# Side-chain replacements in a nanobody against a bacterial DUF7662 protein

The starting design was a nanobody (VHH) modelled against a mostly helical face of a bacterial DUF7662 domain-containing protein, which it met with all three complementarity-determining regions (CDRs) and part of its framework. All structures and effects on binding were computed rather than measured. Numbering is sequential along each chain and follows no antibody scheme.

Target sequence: MPGKYEPLELYLRAVSDKKNEITLSFTDVERIIGAKLPASAMAHQAWWGNQRDTRNRPQAHAWLSAGFRVDMVNQNGANASVRFIRRTKDSLQNP

Starting design: DVQLQASGGGSVQAGGSLRLSCVASQNIRNFIVMGWYRQVPGSQRERVALIAEDNSSAAGSVEGRFTISRDNAKNSIYLQMNNLKPEDSAVYYCRAINGVSYWGQGTQVTVSS

Predicted starting complex, target first:
Amino acid sequence: MPGKYEPLELYLRAVSDKKNEITLSFTDVERIIGAKLPASAMAHQAWWGNQRDTRNRPQAHAWLSAGFRVDMVNQNGANASVRFIRRTKDSLQNP
Amino acid sequence: DVQLQASGGGSVQAGGSLRLSCVASQNIRNFIVMGWYRQVPGSQRERVALIAEDNSSAAGSVEGRFTISRDNAKNSIYLQMNNLKPEDSAVYYCRAINGVSYWGQGTQVTVSS
């Protein structure tokens, strides 16, 4: 069943193949998913981690299955944002 | 309330082309993603192509044979399908997302050998 983060997966899949990175504000992410980010996303960099086992991490499943990884997270104030970088075949094997 | 109306399906010989249209009842700039999906009876819906609100387009739709596009003035997205094969026969659905997912009625595409 599609989950809370499916809209983020689909948004990232729609990013042009010419673009290898995209930065979204946390407000952009919330608009995309149609819901607020949890407190963990605001407080803990680990929430944005790229571990391959995503059984209990549906947010990570969304960006990893779309072919991206989180490269950088800014959790500070008005400039809170996340940068996604398109994964290569080598990066798919190295978290 | 959002209504999506897909059209342009029909019967065509292998190697032929079809263009599907999906018209939304509201301004399509309101959706963060729109796309086309297809379903063969007994199978799950398969994602065919996606297009984002900023006119970015996904590459790699069905061996490079299908191209998604949008026309904001007509509140429409399109799927250009070239070099059609019998395995492309399916019901094609359009989808729009703005936090919530909306689905159109399907349009049948039938490709004969």

The binder's Val33, Arg47, Leu50 and Ile97 gathered around target Leu10 and between them also reached target Pro7, Tyr11, Arg13 and Ala14. Binder Ile32 lay against the target's own Ile32, and binder Ala59 against target Asp17. Salt bridges joined binder Glu53 to target Arg31 and binder Arg95 to target Glu6. Each mutant was made from the best design so far, called the template.

## I32A+N55H

In CDR1, binder Ile32 touched target Ile32, while Asn55 in CDR2 had no stable partner. With I32A+N55H, the predictions suggested, the binder might well bind the target more avidly, and this mutant became the template.

Ala32 kept the contact with target Ile32. His55 lay against target Tyr11, Ala14 and Val15 and hydrogen-bonded to the Tyr11 backbone. The backbones of binder Ser56 and Ser57 now bonded to that of target Ala14, and Ser57 also bonded to the backbone of target Arg13. The histidine ring may have helped seat CDR2 on the end of the helix, although neither replacement was tested alone.

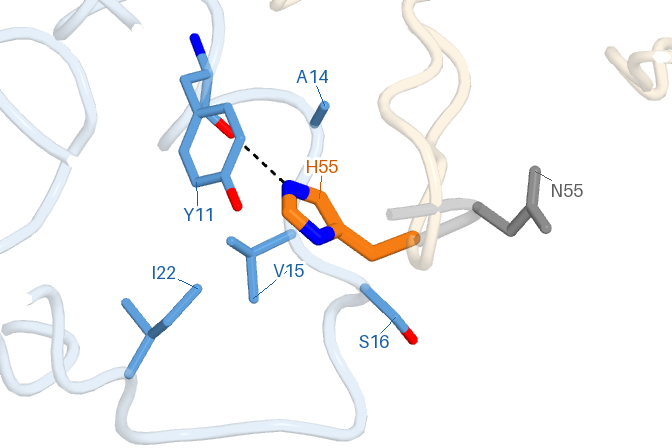
N55H near target Tyr11, Ala14, Val15, Ser16 and Ile22 (blue), with the old side chain gray, the new one orange and the old binder laid onto the new pose. Here and below, any dashes link polar atoms that lie close in one sampled model; only those that persist from model to model count as bonds in the text.

## L50I

Leu50 in CDR2 rested on target Leu10, Arg13 and Ala14. The predicted change in binding for L50I was a decrease. Isoleucine reached the same residues, but binder His55 lost its packing against target Tyr11, and Ser57 its backbone bond to target Ala14. Branching closer to the main chain may have fitted this helical surface less well.

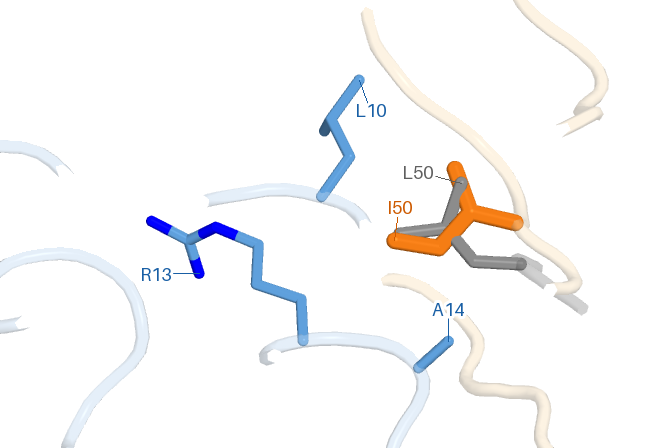
L50I beside target Leu10, Arg13 and Ala14.

## A32N+V33N

In CDR1, Ala32 touched target Ile32, and Val33 touched target Leu10. Carrying A32N+V33N, the binder was predicted to bind far worse than the template. No reliable pose emerged, so new contacts could not be assigned. Burying polar amides against hydrocarbon side chains was probably unfavorable, since they give up water without gaining hydrogen bonds.

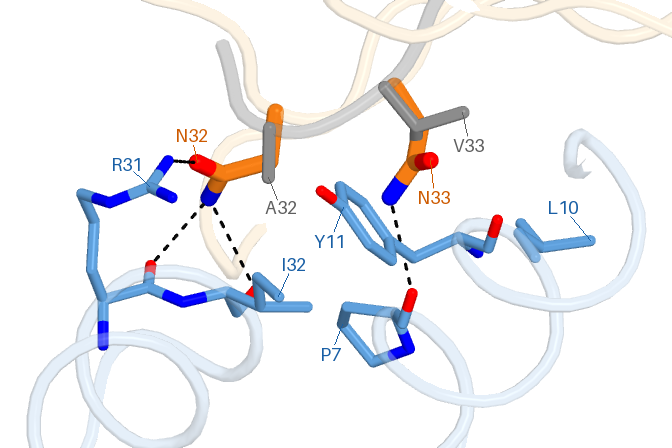
V33N and A32N with target Pro7, Leu10, Tyr11, Arg31 and Ile32.

## A52P

Ala52 in CDR2 lay against target Tyr11. With A52P, the binder was expected to hold the target much less avidly. Proline touched target Tyr11 and Ala14, and binder Gly99 gained a backbone bond to target Ile32. However, Val33 no longer rested on target Leu10, nor His55 on target Tyr11 and Ala14. Proline restricts the backbone and lacks an amide hydrogen, so it may have distorted the loop.

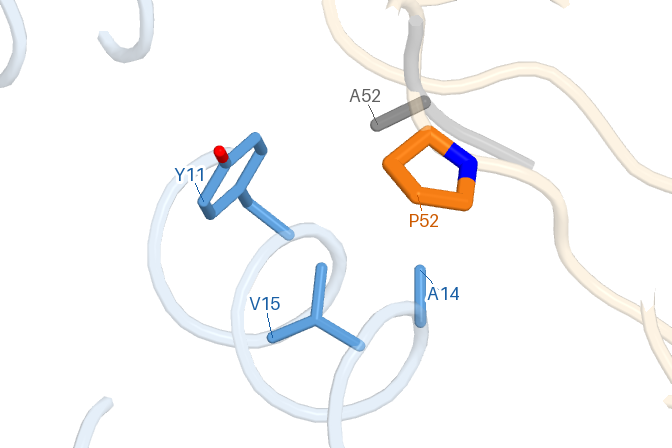
A52P beside target Tyr11, Ala14 and Val15.

## A58Y

Ala58 in CDR2 made no lasting contact with the target. For A58Y, the computed effect was a loss of binding strength. Tyrosine found no lasting partner either, and the contacts did not explain the result.

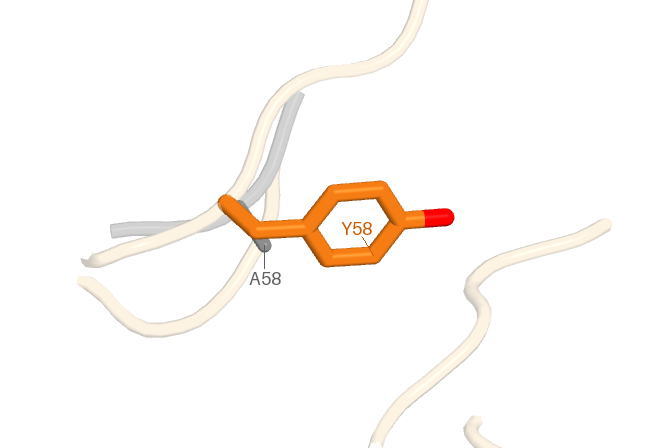
A58Y, with no target residue close enough to be drawn.

## V33M+G99M

Binder Val33 sat on target Leu10, while Gly99 in CDR3 only grazed target Pro7, Ile32, Ile33 and Gly34. Carrying V33M+G99M, the binder fell far below the template in predicted binding and could not be placed with confidence. Either long methionine could have crowded a space previously occupied by a small residue.

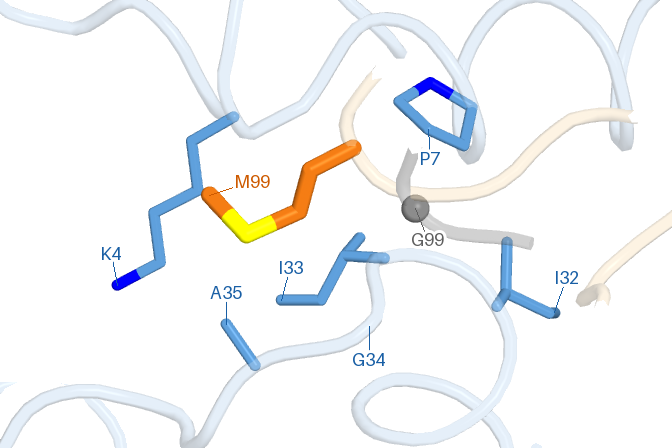
G99M among target Lys4, Pro7, Ile32, Ile33, Gly34 and Ala35.

## H55L+S57Y

Binder His55 covered target Tyr11, Ala14 and Val15, and Ser57 bonded to the target backbone at Arg13 and Ala14. With H55L+S57Y, the modelled binder seemed likely to bind much less avidly. Leu55 touched target Val15 and Lys19, and Tyr57 touched target Ala14 and Asp17. The hydrogen bonds from both positions disappeared, as did that from binder Ser56. Nonpolar contact apparently could not substitute for this close polar fit.

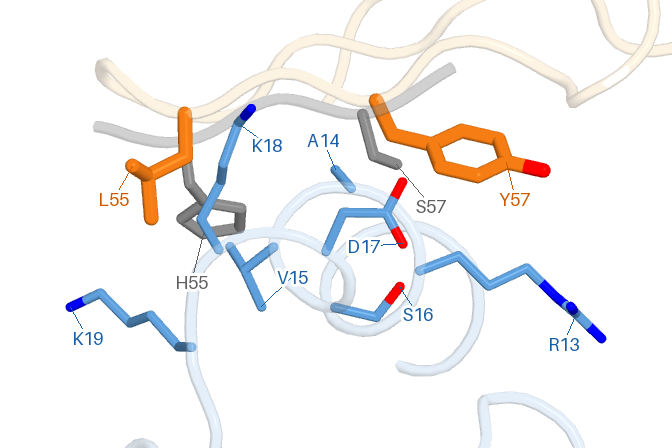
S57Y and H55L with target Arg13, Ala14, Val15, Ser16, Asp17, Lys18 and Lys19.

## A32Y+S57M

Binder Ala32 met target Ile32, while Ser57 held the backbone of target Arg13 and Ala14. The predicted change for A32Y+S57M was a large decrease in binding. Tyr32 lay against target Arg31 and Ile32 and hydrogen-bonded to the arginine, and binder Gly99 gained a backbone bond to target Ile32. Met57 had no stable contact, however, and Leu50 and Ala52 parted from target Arg13 and Tyr11, respectively. The loosening of CDR2 may have outweighed the gains.

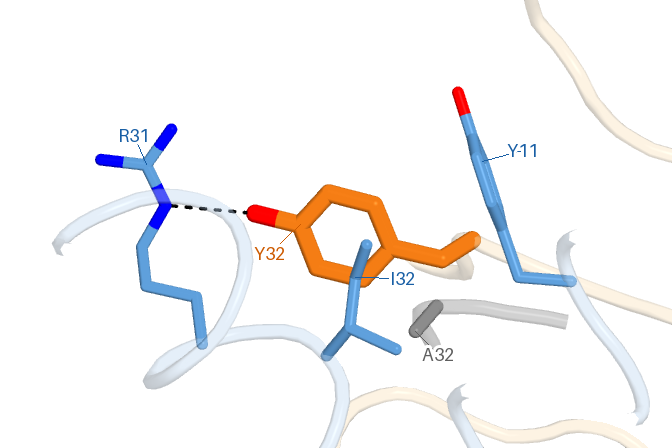
A32Y beside target Tyr11, Arg31 and Ile32.

## S56T+S57F

Both CDR2 serines made backbone bonds to target Ala14, and Ser57 also bonded to target Arg13. Carrying S56T+S57F, the binder was computed to bind far more weakly than the template. Thr56 scarcely reached Ala14, and Phe57 lay on Arg13 and Ala14 without hydrogen bonds. Binder Arg47 gained contact with target Leu10, but Leu50 left target Arg13 and Ala14, suggesting that added bulk had lifted the loop from the helix.

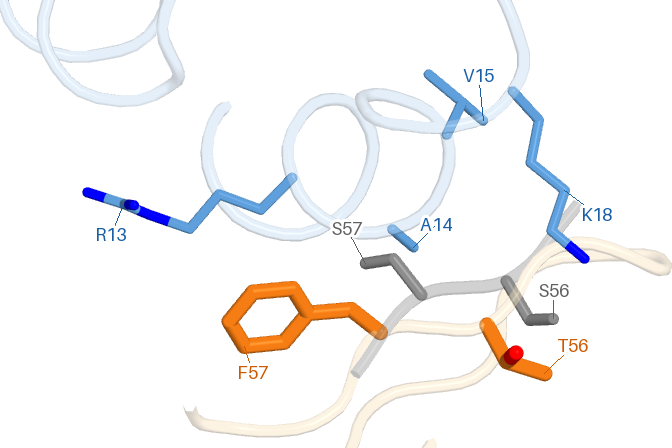
S57F and S56T near target Arg13, Ala14, Val15 and Lys18.

## S57F

Here binder Ser57, the partner of the target's Arg13 and Ala14 backbone, was replaced alone. With S57F, the binder might well bind far less avidly, according to the prediction. The ring again touched both residues without hydrogen bonding, while binder Arg47 and Leu50 lost their packing against target Arg13. This replacement was thus sufficient for a large loss, probably because the site suited a small polar side chain able to approach the target backbone.

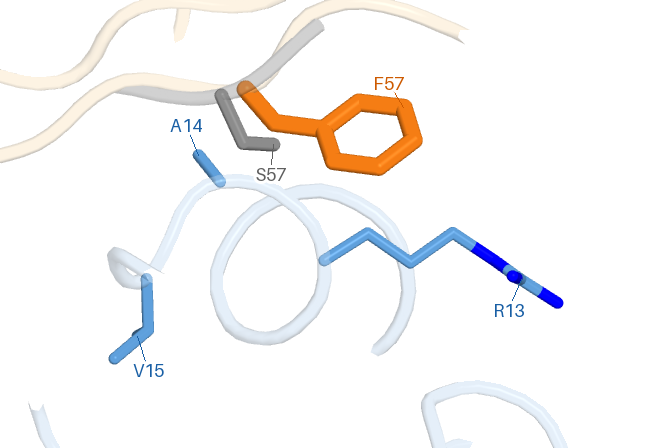
S57F beside target Arg13, Ala14 and Val15.

## H55L

Binder His55 bonded to the backbone of target Tyr11 and lay against Tyr11, Ala14 and Val15. The computed change in binding for H55L was essentially none, and the template kept histidine. Leucine instead touched target Val15, Lys18 and Lys19, where nonpolar contact may have compensated for the lost bond. This tolerance pointed to S57Y as the likelier source of the loss in H55L+S57Y.

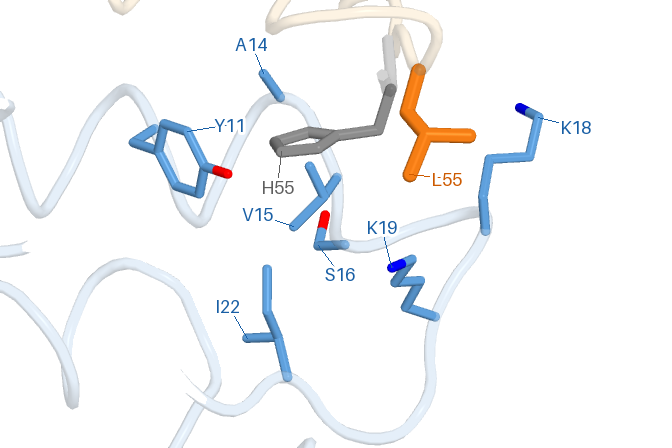
H55L among target Tyr11, Ala14, Val15, Ser16, Lys18, Lys19 and Ile22.

## R95K

Arg95 in CDR3 formed a salt bridge with target Glu6. Carrying R95K, the binder was predicted to bind worse than the template. Lysine kept the bridge, so positive charge alone seemed insufficient. Arginine's longer reach and flat guanidinium group may have met the carboxylate with better geometry.

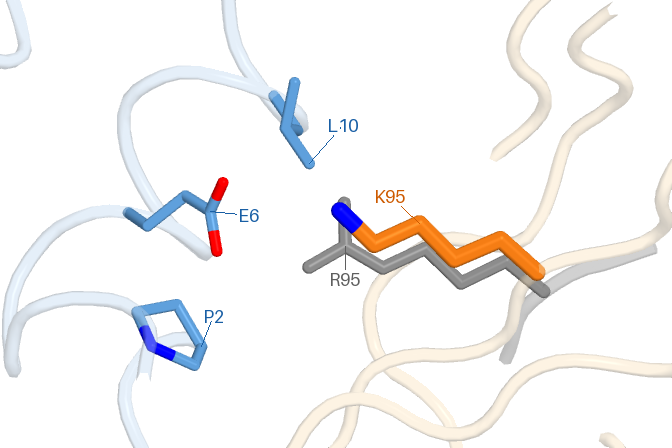
R95K with target Pro2, Glu6 and Leu10.

## L50Y+G99D

Binder Leu50 lay across target Leu10, Arg13 and Ala14, and Gly99 brushed target Pro7 and the stretch from Ile32 to Gly34. With L50Y+G99D, much less avid binding was expected, and the pose shifted. Tyr50 retained Leu10 and Arg13 but lost Ala14, while Asp99 met target Arg31. Binder Ala32 moved from target Ile32 to Tyr11, which binder Ala52 no longer touched. The larger ring, the new charge or both may have forced the rearrangement.

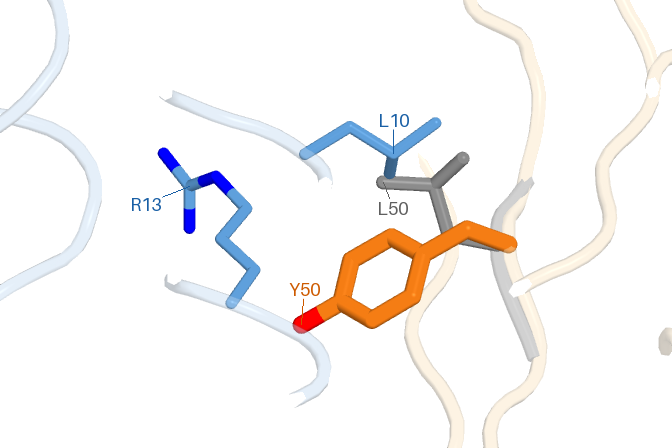
L50Y beside target Leu10 and Arg13, with the old binder laid onto the new pose.

## A32V+R95L

Binder Ala32 touched target Ile32, and Arg95 paired with target Glu6. The modelled effect of A32V+R95L was a decrease in binding. Val32 reached target Arg31 as well as Ile32, whereas Leu95 only skimmed target Leu10. Loss of the salt bridge was a plausible cause, although the valine's share could not be separated.

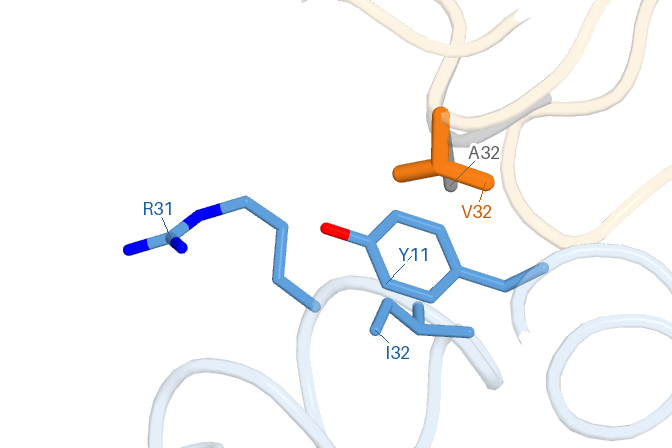
A32V near target Tyr11, Arg31 and Ile32.

## L50R

Binder Leu50 offered a nonpolar surface to target Leu10, Arg13 and Ala14. Carrying L50R, the binder was expected to bind far worse than the template, and its position on the target was uncertain. A long cationic side chain probably suited neither burial against Leu10 nor the nearby positive charge of Arg13.

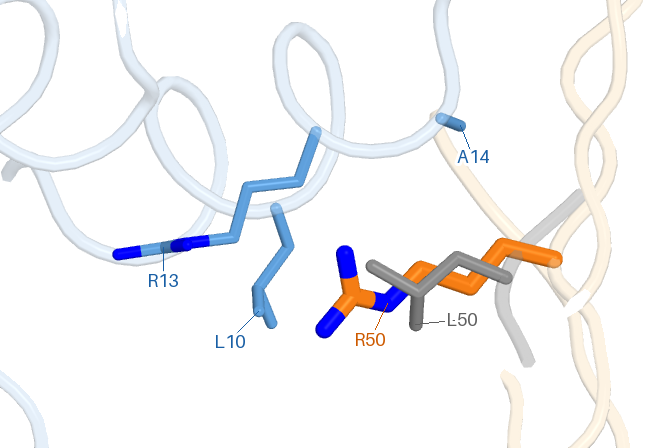
L50R with target Leu10, Arg13 and Ala14.

## E53D

Glu53 in CDR2 had paired with target Arg31 in the starting design but had no stable contact in the template. With E53D, the prediction was that the binder might well bind more avidly, and the replacement was carried forward. Asp53 restored the salt bridge to Arg31 and also lay against target Tyr11 and hydrogen-bonded to it. Being shorter by a methylene group, aspartate probably held the same charge where it could reach both partners, with less flexibility to lose on binding.

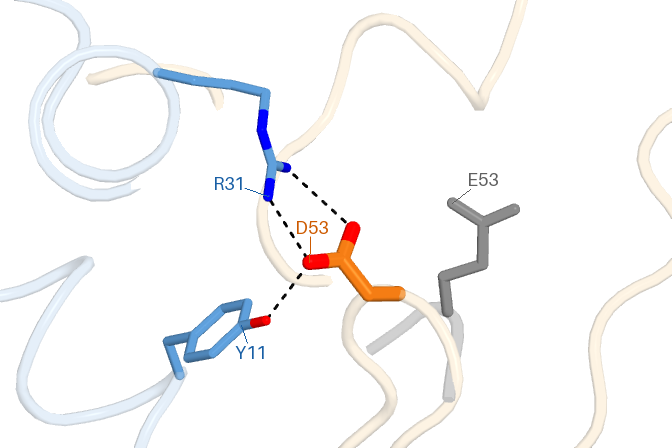
E53D beside target Tyr11 and Arg31.

## V33S+I51Y

In the new template, binder Val33 touched target Leu10 and Tyr11, while Ile51 in CDR2 hardly reached target Ala14. The predicted change in binding for V33S+I51Y was a steep decrease. Ser33 made only glancing contact with Leu10, and Tyr51 remained marginal at Ala14. Serine probably gave up useful hydrophobic packing, though the tyrosine may also have disturbed CDR2.

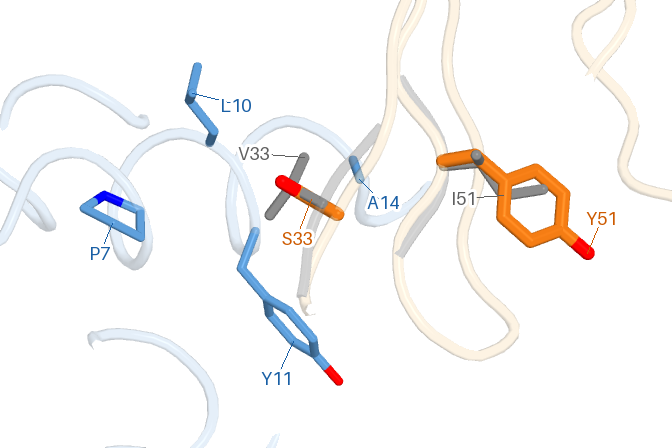
V33S and I51Y with target Pro7, Leu10, Tyr11 and Ala14.

## A32Y

Binder Ala32, still resting on target Ile32, was now replaced alone. Carrying A32Y, the binder bound far worse than the template in the computation. Tyrosine touched target Arg31 and Ile32, but binder Asp53 lost its salt bridge to Arg31. His55 also lost its packing against target Tyr11, and Ser57 its backbone bond to target Ala14. The bulky ring may have intruded on Arg31 and unsettled CDR2.

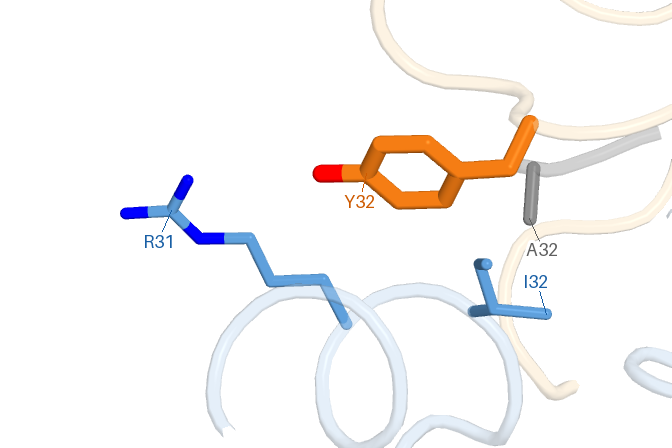
A32Y beside target Arg31 and Ile32.

## I28V

Ile28 in CDR1 had no persistent contact with the target. With I28V, the binder was predicted to bind more avidly, and this mutant became the template. Valine made no persistent contact either, and binder Ser57 lost its backbone bond to target Ala14. The contacts therefore did not account for the gain, though an indirect effect on the shape of CDR1 was possible.

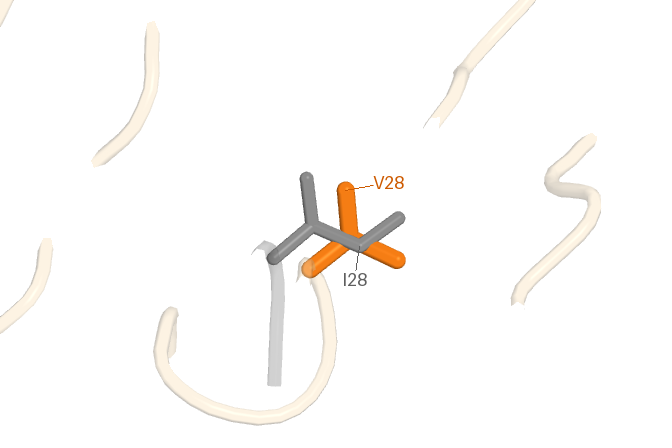
I28V, with no target residue near enough to be drawn.

## I28V+I32A+E53D+N55H

The best design overall carried these four replacements. Its interface was modelled with confidence, and its predicted binding was far better than that of the starting design.

Final design: DVQLQASGGGSVQAGGSLRLSCVASQNVRNFAVMGWYRQVPGSQRERVALIADDHSSAAGSVEGRFTISRDNAKNSIYLQMNNLKPEDSAVYYCRAINGVSYWGQGTQVTVSS

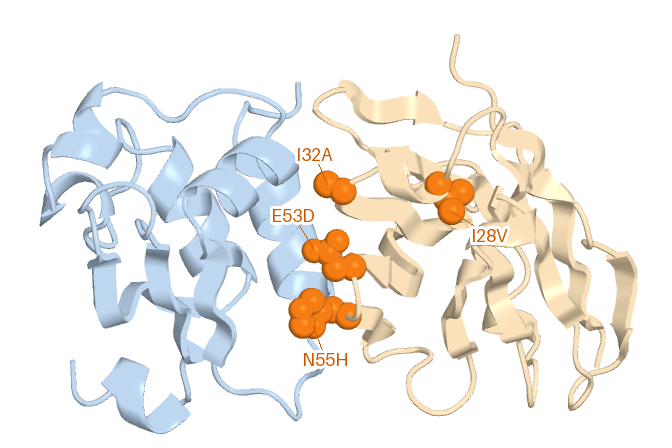
The whole final complex, with the target pale blue, the binder pale orange and the side chains that differ from the start as orange spheres.

## What the predictions favored

The predictions favored compact hydrophobic side chains over the target helix that bears Leu10, Tyr11 and Ala14. Binder Val33, Leu50 and Ala52 supplied these, flanked by Ile97 on target Pro7 and a small Ala32 on target Ile32. Shape appeared to matter as well as hydrophobicity, since even isoleucine at binder position 50 lowered predicted binding.

Around this patch, the preferred polar residues were Asp53, reaching target Tyr11 and Arg31, and Arg95, paired with target Glu6. Binder Ser56 and Ser57 lay close to the target backbone at the end of the helix, although the backbone bond from Ser57 to target Ala14 was dispensable. Binder position 55 accepted histidine or leucine, and away from the contacts valine was preferred to isoleucine at 28.

Single replacements argued against aromatic bulk at binder positions 32, 57 and 58, proline at 52, arginine at 50 and lysine at 95. Polar or long side chains at 33 and replacements of Gly99 were also disfavored, though only in paired mutants. New contacts generally brought no predicted benefit when they came at the expense of the close fit of CDR2 against the helix.